# A nanobody against a Flavobacteriaceae sorting domain protein, change by change

The starting design was a 113-residue nanobody (VHH) set against a secretion system C-terminal sorting domain-containing protein from a Flavobacteriaceae bacterium.

Target sequence, possibly one domain of the protein: MKHFLVLLFFVVSITIQANSNSFFAFSMSTTNQQDRLEFSIFPNPLKDQRLFIQSAGDQEKHIEIYNVLGEKKYEIITTNESILLGELPSGIYIFKLEQNGMKGLKRLVIP

Starting nanobody: QVQLQESGGGLVQPGGSLRLSCAASGTRISLIELGWYRQAPGKERELVASITFDGDTNYAESVEGRFTISRDNVKNTLYLQMNSLKPEDTAMYYCRDELFGSWGQGTQVTVSS

Structure prediction before any mutation:
Amino acid sequence: MKHFLVLLFFVVSITIQANSNSFFAFSMSTTNQQDRLEFSIFPNPLKDQRLFIQSAGDQEKHIEIYNVLGEKKYEIITTNESILLGELPSGIYIFKLEQNGMKGLKRLVIP
Amino acid sequence: QVQLQESGGGLVQPGGSLRLSCAASGTRISLIELGWYRQAPGKERELVASITFDGDTNYAESVEGRFTISRDNVKNTLYLQMNSLKPEDTAMYYCRDELFGSWGQGTQVTVSS
């Protein structure tokens, strides 16, 4: 009697977990579409050599800057709110930020 | 300058398939965000599908499950695989570089019996 109740409860638990896994998989797919990094860079176009980065957190920022051809021209890992870009010639660049496992791109103009 | 050139449009019967291509030059497509848009006669241009630089995809509800956006970073080319085509899919199809704002010239897709 008691052993049959345990088996029946175990089977019901497996069925509930299978249904929860299907719901969980759907929820995970929706959540992944919302994991884009939101941030801003300023001033853009750059006025001085200093670019400010504003993001949602204070965590470590991995910054890479590419020219339009896709060549990496700058890379830094920092917790600072700004970076110095004095070595970059005038042009249009791709600014890439990674923070907390999220990534984002902005167009950067250096006059 | 980023330049985009579409190809692969044509006439196809309902239920058929087409694959559109968008060849890019002047940048690496792995470093930009790209989209397919369409414009039917008398309608506004609408987003059909997009792909982020990270490879995440998004689809309009009207095409989800039938269309697949993809890219080949070696060939520097964006694709739109269109399956189970309907007359409502008839439009001029454009690729767009969402980071720099460049458009292709478009390729016509016509779905009719």

All structures and binding outcomes here were computational predictions, and none was measured. Residues are numbered sequentially along each chain, without an antibody numbering scheme.

The nanobody sat with its three binding loops, the CDRs, against the target's strands and adjoining loops. In CDR1, Thr27 lay against target Val68 and hydrogen-bonded to its backbone, Leu31 rested on target Tyr66 and Gly70, and Glu33 formed a salt bridge with target Arg36. In CDR2, Phe53 covered target Lys96, Lys103, Gly104 and Leu105. In CDR3, Leu99 met target Ile94, Lys106 and Arg107, while Phe100 met target Val68, Ile92, Ile94 and Arg107.

Each step was made on, and compared with, the best design so far, called the template.

## Step 1: G26V/T27I/F53W/D54N

G26V/T27I/F53W/D54N was predicted to weaken binding. Isoleucine lacks the hydroxyl with which Thr27 could bond to the backbone of target Val68, and tryptophan needs more room than Phe53 occupied on the target's strands. Binder Gly26 and Asp54 had made only glancing contacts. The variant could not be placed reliably, and no single change could be blamed. The starting design remained the template.

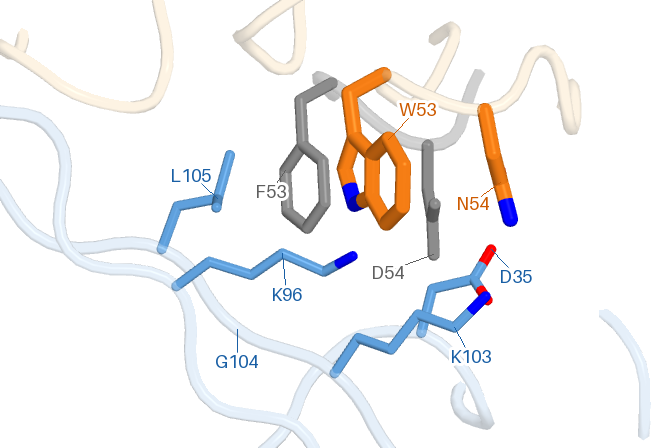
F53W and D54N near target Asp35, Lys96, Lys103, Gly104 and Leu105, with old side chains gray, new ones orange and target residues blue. Each close-up shows one of several predicted models, with close polar atoms joined by dashes; the text goes by what most predictions agree on, which may be fewer bonds.

## Step 2: L31V/I32F/T52S/F100Y

L31V/I32F/T52S/F100Y ranked lower and was dropped. Valine shortened the side chain that had reached target Tyr66 and Gly70, phenylalanine added bulk near target Ile94 and Leu105, and serine trimmed a residue that had grazed target Arg36. Tyrosine brought a hydroxyl to a largely hydrophobic contact. Any of these might have hurt, but no dependable binding arrangement emerged to distinguish them.

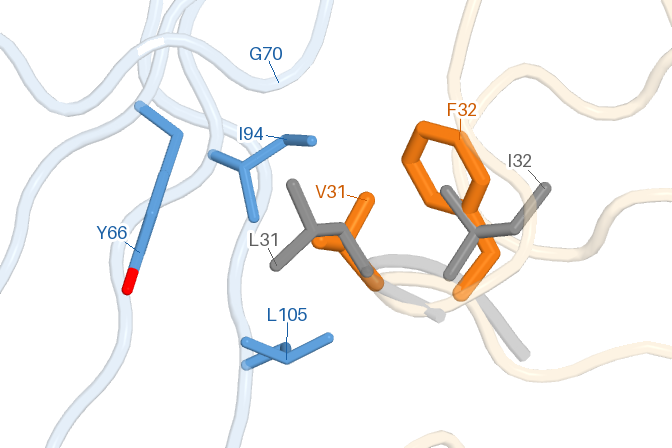
L31V and I32F overlaid on the template's pose, with target Tyr66, Gly70, Ile94 and Leu105.

## Step 3: R28T

R28T was computed to be about neutral, and the template stayed as it was. Both arginine and threonine only brushed target Val68, Leu69 and Gly70. In this pose, arginine's length and positive charge apparently contributed little.

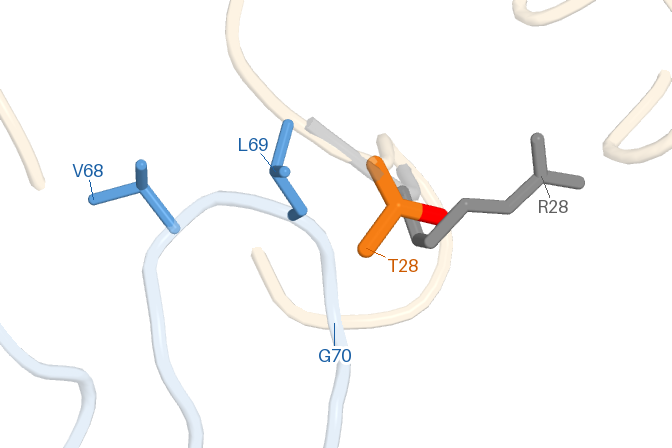
R28T beside target Val68, Leu69 and Gly70.

## Step 4: S30R

S30R was predicted to diminish binding and was not kept. Binder Ser30 had made no consistent contact with the target, yet with a long, charged arginine there, the complex could no longer be modelled with confidence. The contacts did not explain the loss.

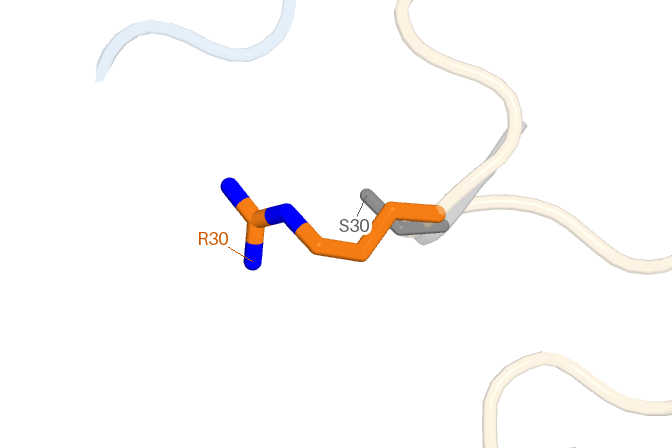
S30R, with no target residue near enough to be drawn.

## Step 5: F100W

F100W was computed to be unfavorable, so phenylalanine stayed. Its ring had sat among target Val68, Ile92, Ile94 and Arg107, whereas the tryptophan variant found no well-defined placement. The larger indole may have been too bulky for this patch, even though it offered more hydrophobic surface.

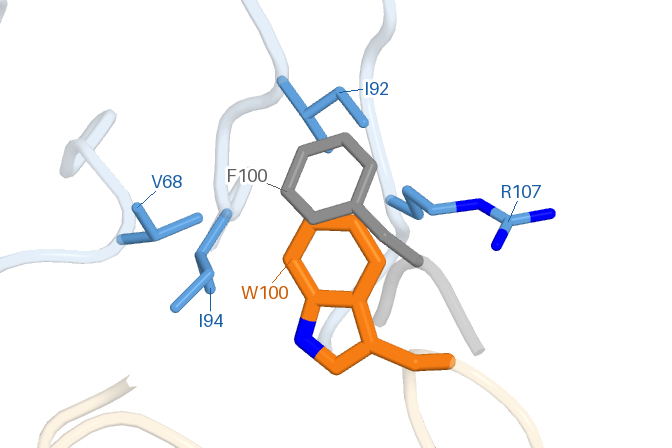
F100W among target Val68, Ile92, Ile94 and Arg107.

## Step 6: D54W

D54W ranked lower and was set aside. Binder Asp54 had lightly touched target Lys103, and the change replaced a small acid with a large, neutral ring system. Losing negative charge near a lysine or crowding the neighboring binder Phe53 could have been responsible, but the variant's position was too uncertain to tell.

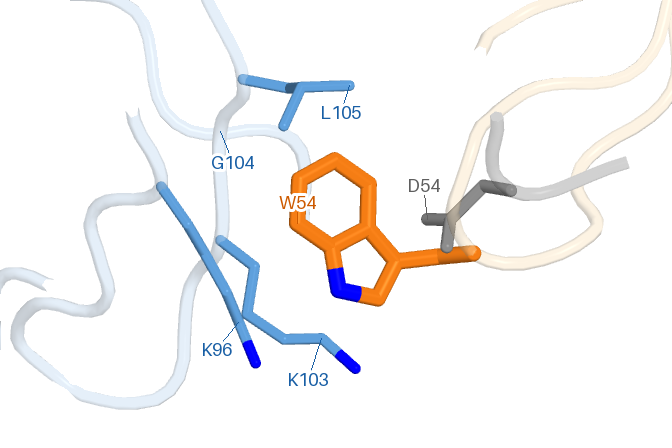
D54W with target Lys96, Lys103, Gly104 and Leu105.

## Step 7: G26P/T27S/L31K/F100V

G26P/T27S/L31K/F100V was predicted to weaken binding, leaving the template unchanged. Proline restricts the backbone where glycine had allowed freedom, and serine removed a methyl group beside target Val68. Lysine put a charge where leucine had met target Tyr66, while valine offered much less reach than binder Phe100. With no trustworthy model of the complex, these possible costs could not be separated.

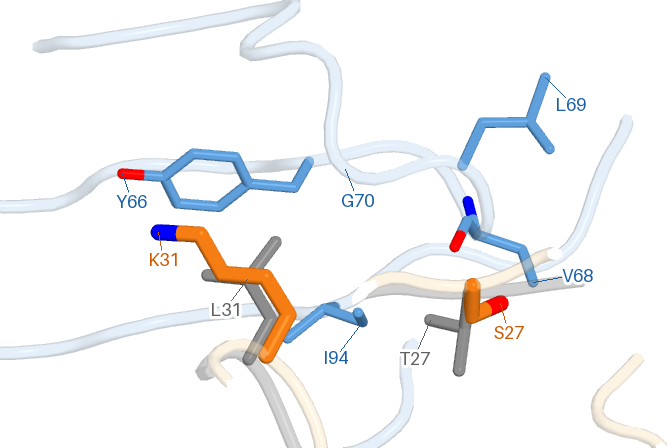
L31K and T27S overlaid on the template's pose, with target Tyr66, Val68, Leu69, Gly70 and Ile94.

## Step 8: L31F

L31F was computed to be unfavorable and was discarded. Leucine had fitted against target Tyr66 and Gly70, but the phenylalanine variant did not settle convincingly on the target. Since both side chains are hydrophobic, size or shape probably mattered: a nearby tyrosine does not guarantee room for another ring.

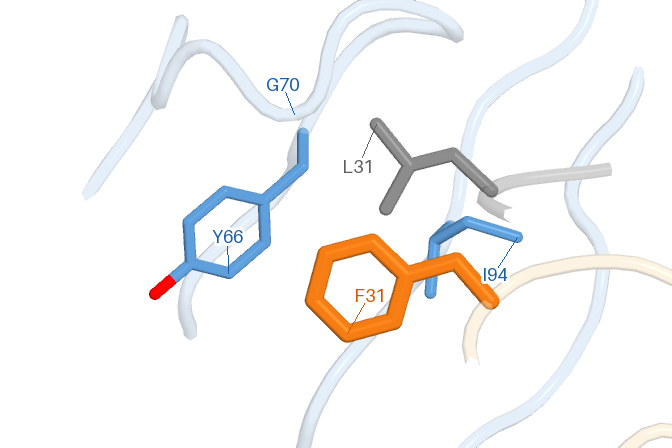
L31F near target Tyr66, Gly70 and Ile94.

## Step 9: G26N/I32M/F53L/D54R

G26N/I32M/F53L/D54R ranked below the template, which was still the starting design. Leucine removed the flat ring that had covered target Gly104 and its neighbors, and arginine put a positive charge near target Lys103. Both were plausible liabilities, though the changes at the lightly engaged binder positions 26 and 32 could also have contributed. The new contacts could not be assigned reliably.

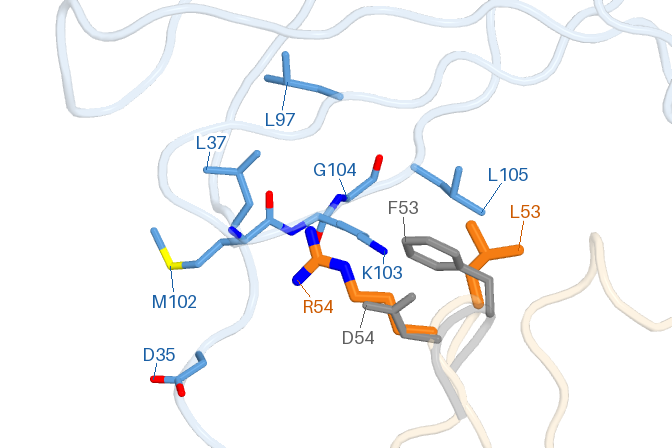
F53L and D54R overlaid on the template's pose, with target residues including Asp35, Lys103, Gly104 and Leu105.

## Step 10: R28T/S30R/D54E/D56S

R28T/S30R/D54E/D56S was predicted to strengthen binding and became the template. The pose shifted. Binder Thr28 now formed a backbone-to-backbone hydrogen bond with target Val68 and leaned on target Leu69, while binder Arg30 bonded to the backbone of target Gly70. Binder Glu54, one methylene longer than aspartate, lay against target Lys103 and formed a salt bridge with it. Binder position 56 lost its faint contact with target Asn32.

Alone, R28T had been neutral and S30R unfavorable. Their effects may have depended on the shifted pose, or the CDR2 changes may have supplied the gain, so the credit belonged to the set.

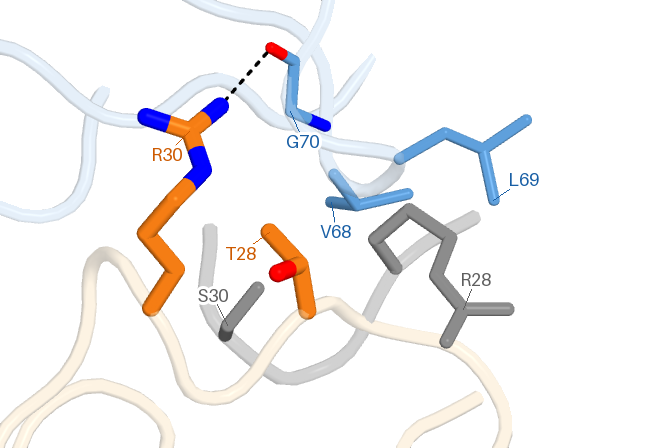
R28T and S30R beside target Val68, Leu69 and Gly70.

## Step 11: T27S

T27S was predicted to diminish binding, and threonine was retained. Binder Thr27 had still been bonded to the backbone of target Val68. Serine keeps the hydroxyl, yet the variant had no reliable docking position. Threonine's methyl branch may have helped orient that hydroxyl or steady the loop.

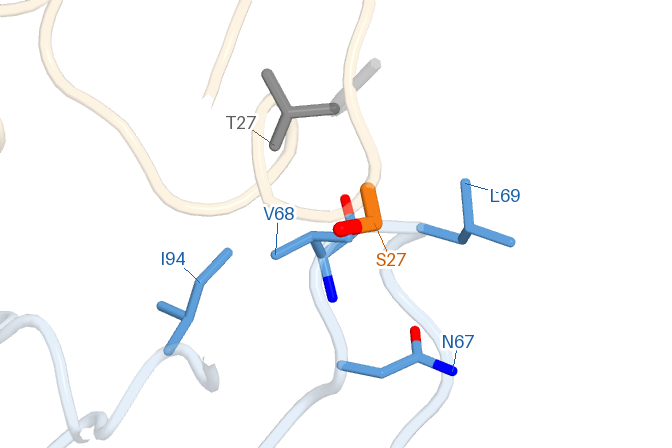
T27S overlaid on the template's pose, with target Asn67, Val68, Leu69 and Ile94.

## Step 12: I32A

I32A was predicted to boost binding greatly and was carried forward. Isoleucine had only skimmed target Ile94 and Leu105, and alanine skimmed just Leu105, so direct contacts did not account for the gain. The pose shifted again, suggesting that removing a bulky, branched side chain let the surrounding loops seat better. The larger phenylalanine and methionine had appeared in losing combinations, which fitted this reading without proving it.

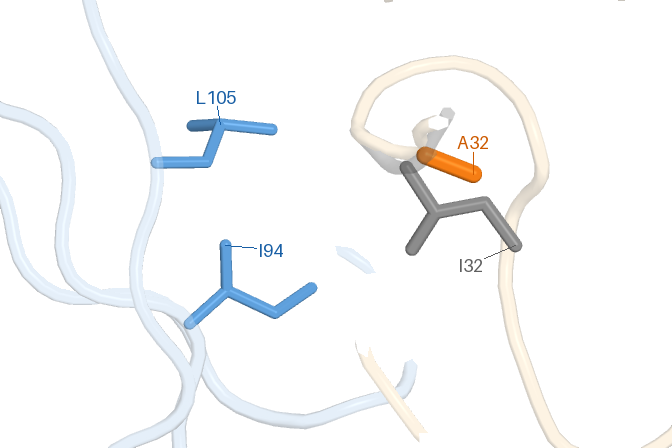
I32A near target Ile94 and Leu105.

## Step 13: T27S with Ala32 in place

T27S, repeated on the new template, ranked far lower and was rejected. Once more, threonine had bonded to the backbone of target Val68, and serine left the complex poorly defined. Seeing this in two backgrounds supported the inference that threonine's shape mattered along with its hydroxyl.

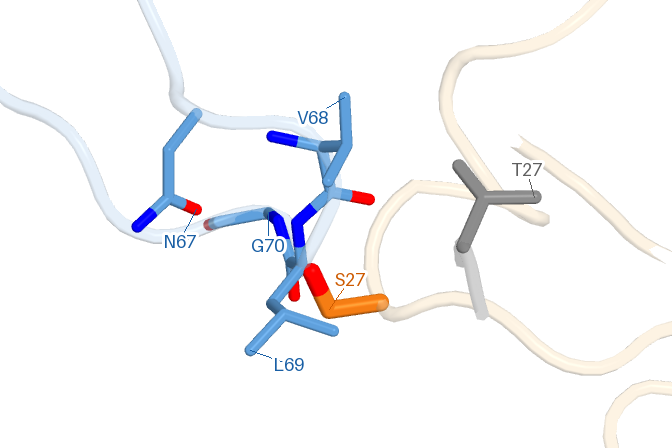
T27S overlaid on the template's pose, with target Asn67, Val68, Leu69 and Gly70.

## Step 14: T28R/R30S/E54D/F100L

T28R/R30S/E54D/F100L ranked about level with the template and was not adopted. Restoring the starting residues at binder positions 28, 30 and 54 removed their hydrogen bonds to target Val68 and Gly70 and the salt bridge to target Lys103, although Arg28 now rested against Gly70. Of the former ring's contacts, binder Leu100 kept only target Val68. Either the lost interactions were worth little, or gains and losses offset each other.

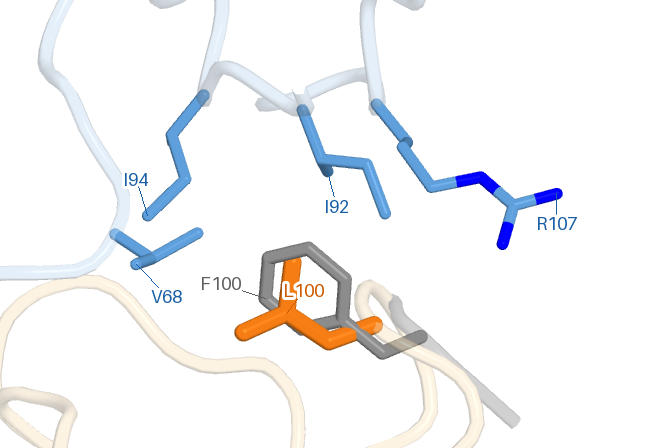
F100L with target Val68, Ile92, Ile94 and Arg107.

## Step 15: F100L

F100L alone was computed to be favorable and entered the template. Leucine stayed against target Val68 and gave up the ring's wider packing, while gaining a backbone hydrogen bond to target Arg107. Elsewhere, binder Thr27 regained close contact with Val68, and binder Glu54 lost its salt bridge to target Lys103. The smaller side chain may have allowed a closer fit.

This variant differed from that of step 14 only at positions 28, 30 and 54, which suggested that binder Thr28, Arg30 and Glu54 were useful as a group.

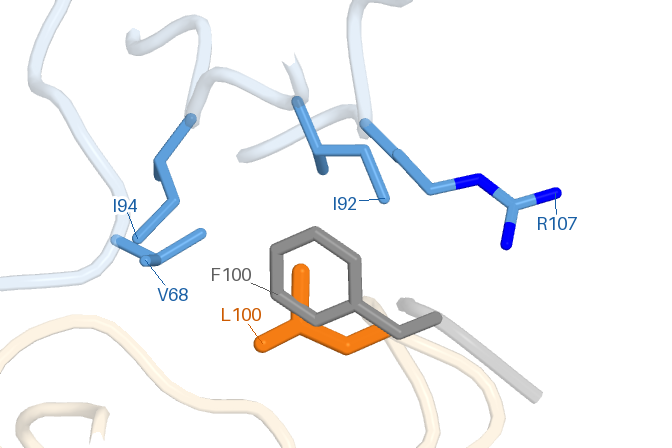
F100L among target Val68, Ile92, Ile94 and Arg107.

## Step 16: S56D

S56D left predicted binding essentially unchanged, so serine stayed. In this template, binder Ser56 made a faint contact with target Asn32. Aspartate instead sat near the similarly charged target Asp35. Any repulsion seemed to cost little, perhaps because water screened it at the edge of the interface.

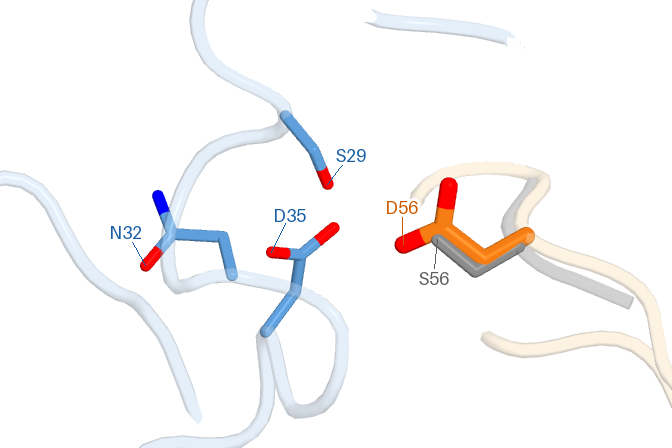
S56D near target Ser29, Asn32 and Asp35.

## The resulting design: R28T/S30R/I32A/D54E/D56S/F100L

The best design overall came from step 15 and included the changes from steps 10 and 12. It ranked far higher than the start, and its interface was predicted with confidence.

Final sequence: QVQLQESGGGLVQPGGSLRLSCAASGTTIRLAELGWYRQAPGKERELVASITFEGSTNYAESVEGRFTISRDNVKNTLYLQMNSLKPEDTAMYYCRDELLGSWGQGTQVTVSS

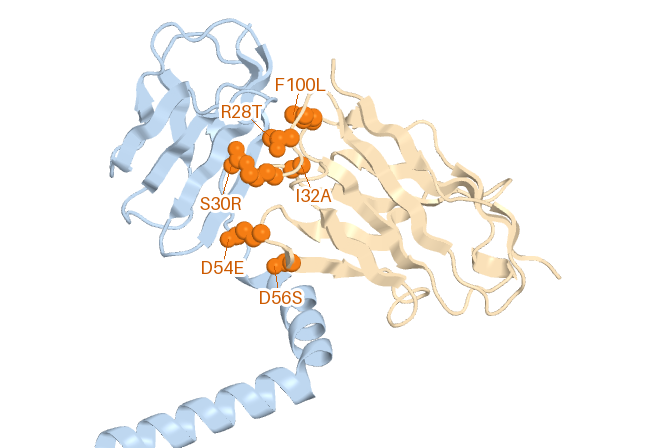
The whole final complex, with the target pale blue, the binder pale orange and side chains that differ from the start as orange spheres.

## What this target wants from a binder

Along the target's Val68–Gly70 loop, the predictions favored hydrogen bonds to the backbone, supplied by binder Thr27, Thr28 and Arg30. Threonine at 27 had the clearest support, since even serine ranked lower. Thr28 and Arg30 were favored only as part of a combination.

Across the target's strands, the predictions favored hydrophobic side chains of the right size. Binder Leu31 met target Tyr66 and Ile94, and binder Leu99 met target Ile94 and Leu105 through Arg107. Binder Phe53 covered target Lys96 and Lys103 through Leu105, where the lysines' long carbon chains could accommodate a ring. Phe53 was never changed alone and Leu99 was never changed at all, so their case rested mainly on contacts. At binder position 100, between target Val68 and Arg107, leucine was preferred to phenylalanine.

At the margins, the predictions strongly favored a small alanine at binder position 32. Glutamate at 54 sat well against target Lys103, even without a lasting salt bridge, and position 56 accepted serine or aspartate. The changes to avoid, by these predictions, were replacing Thr27 and adding aromatic bulk, whether phenylalanine at 31 or tryptophan at 54 or 100.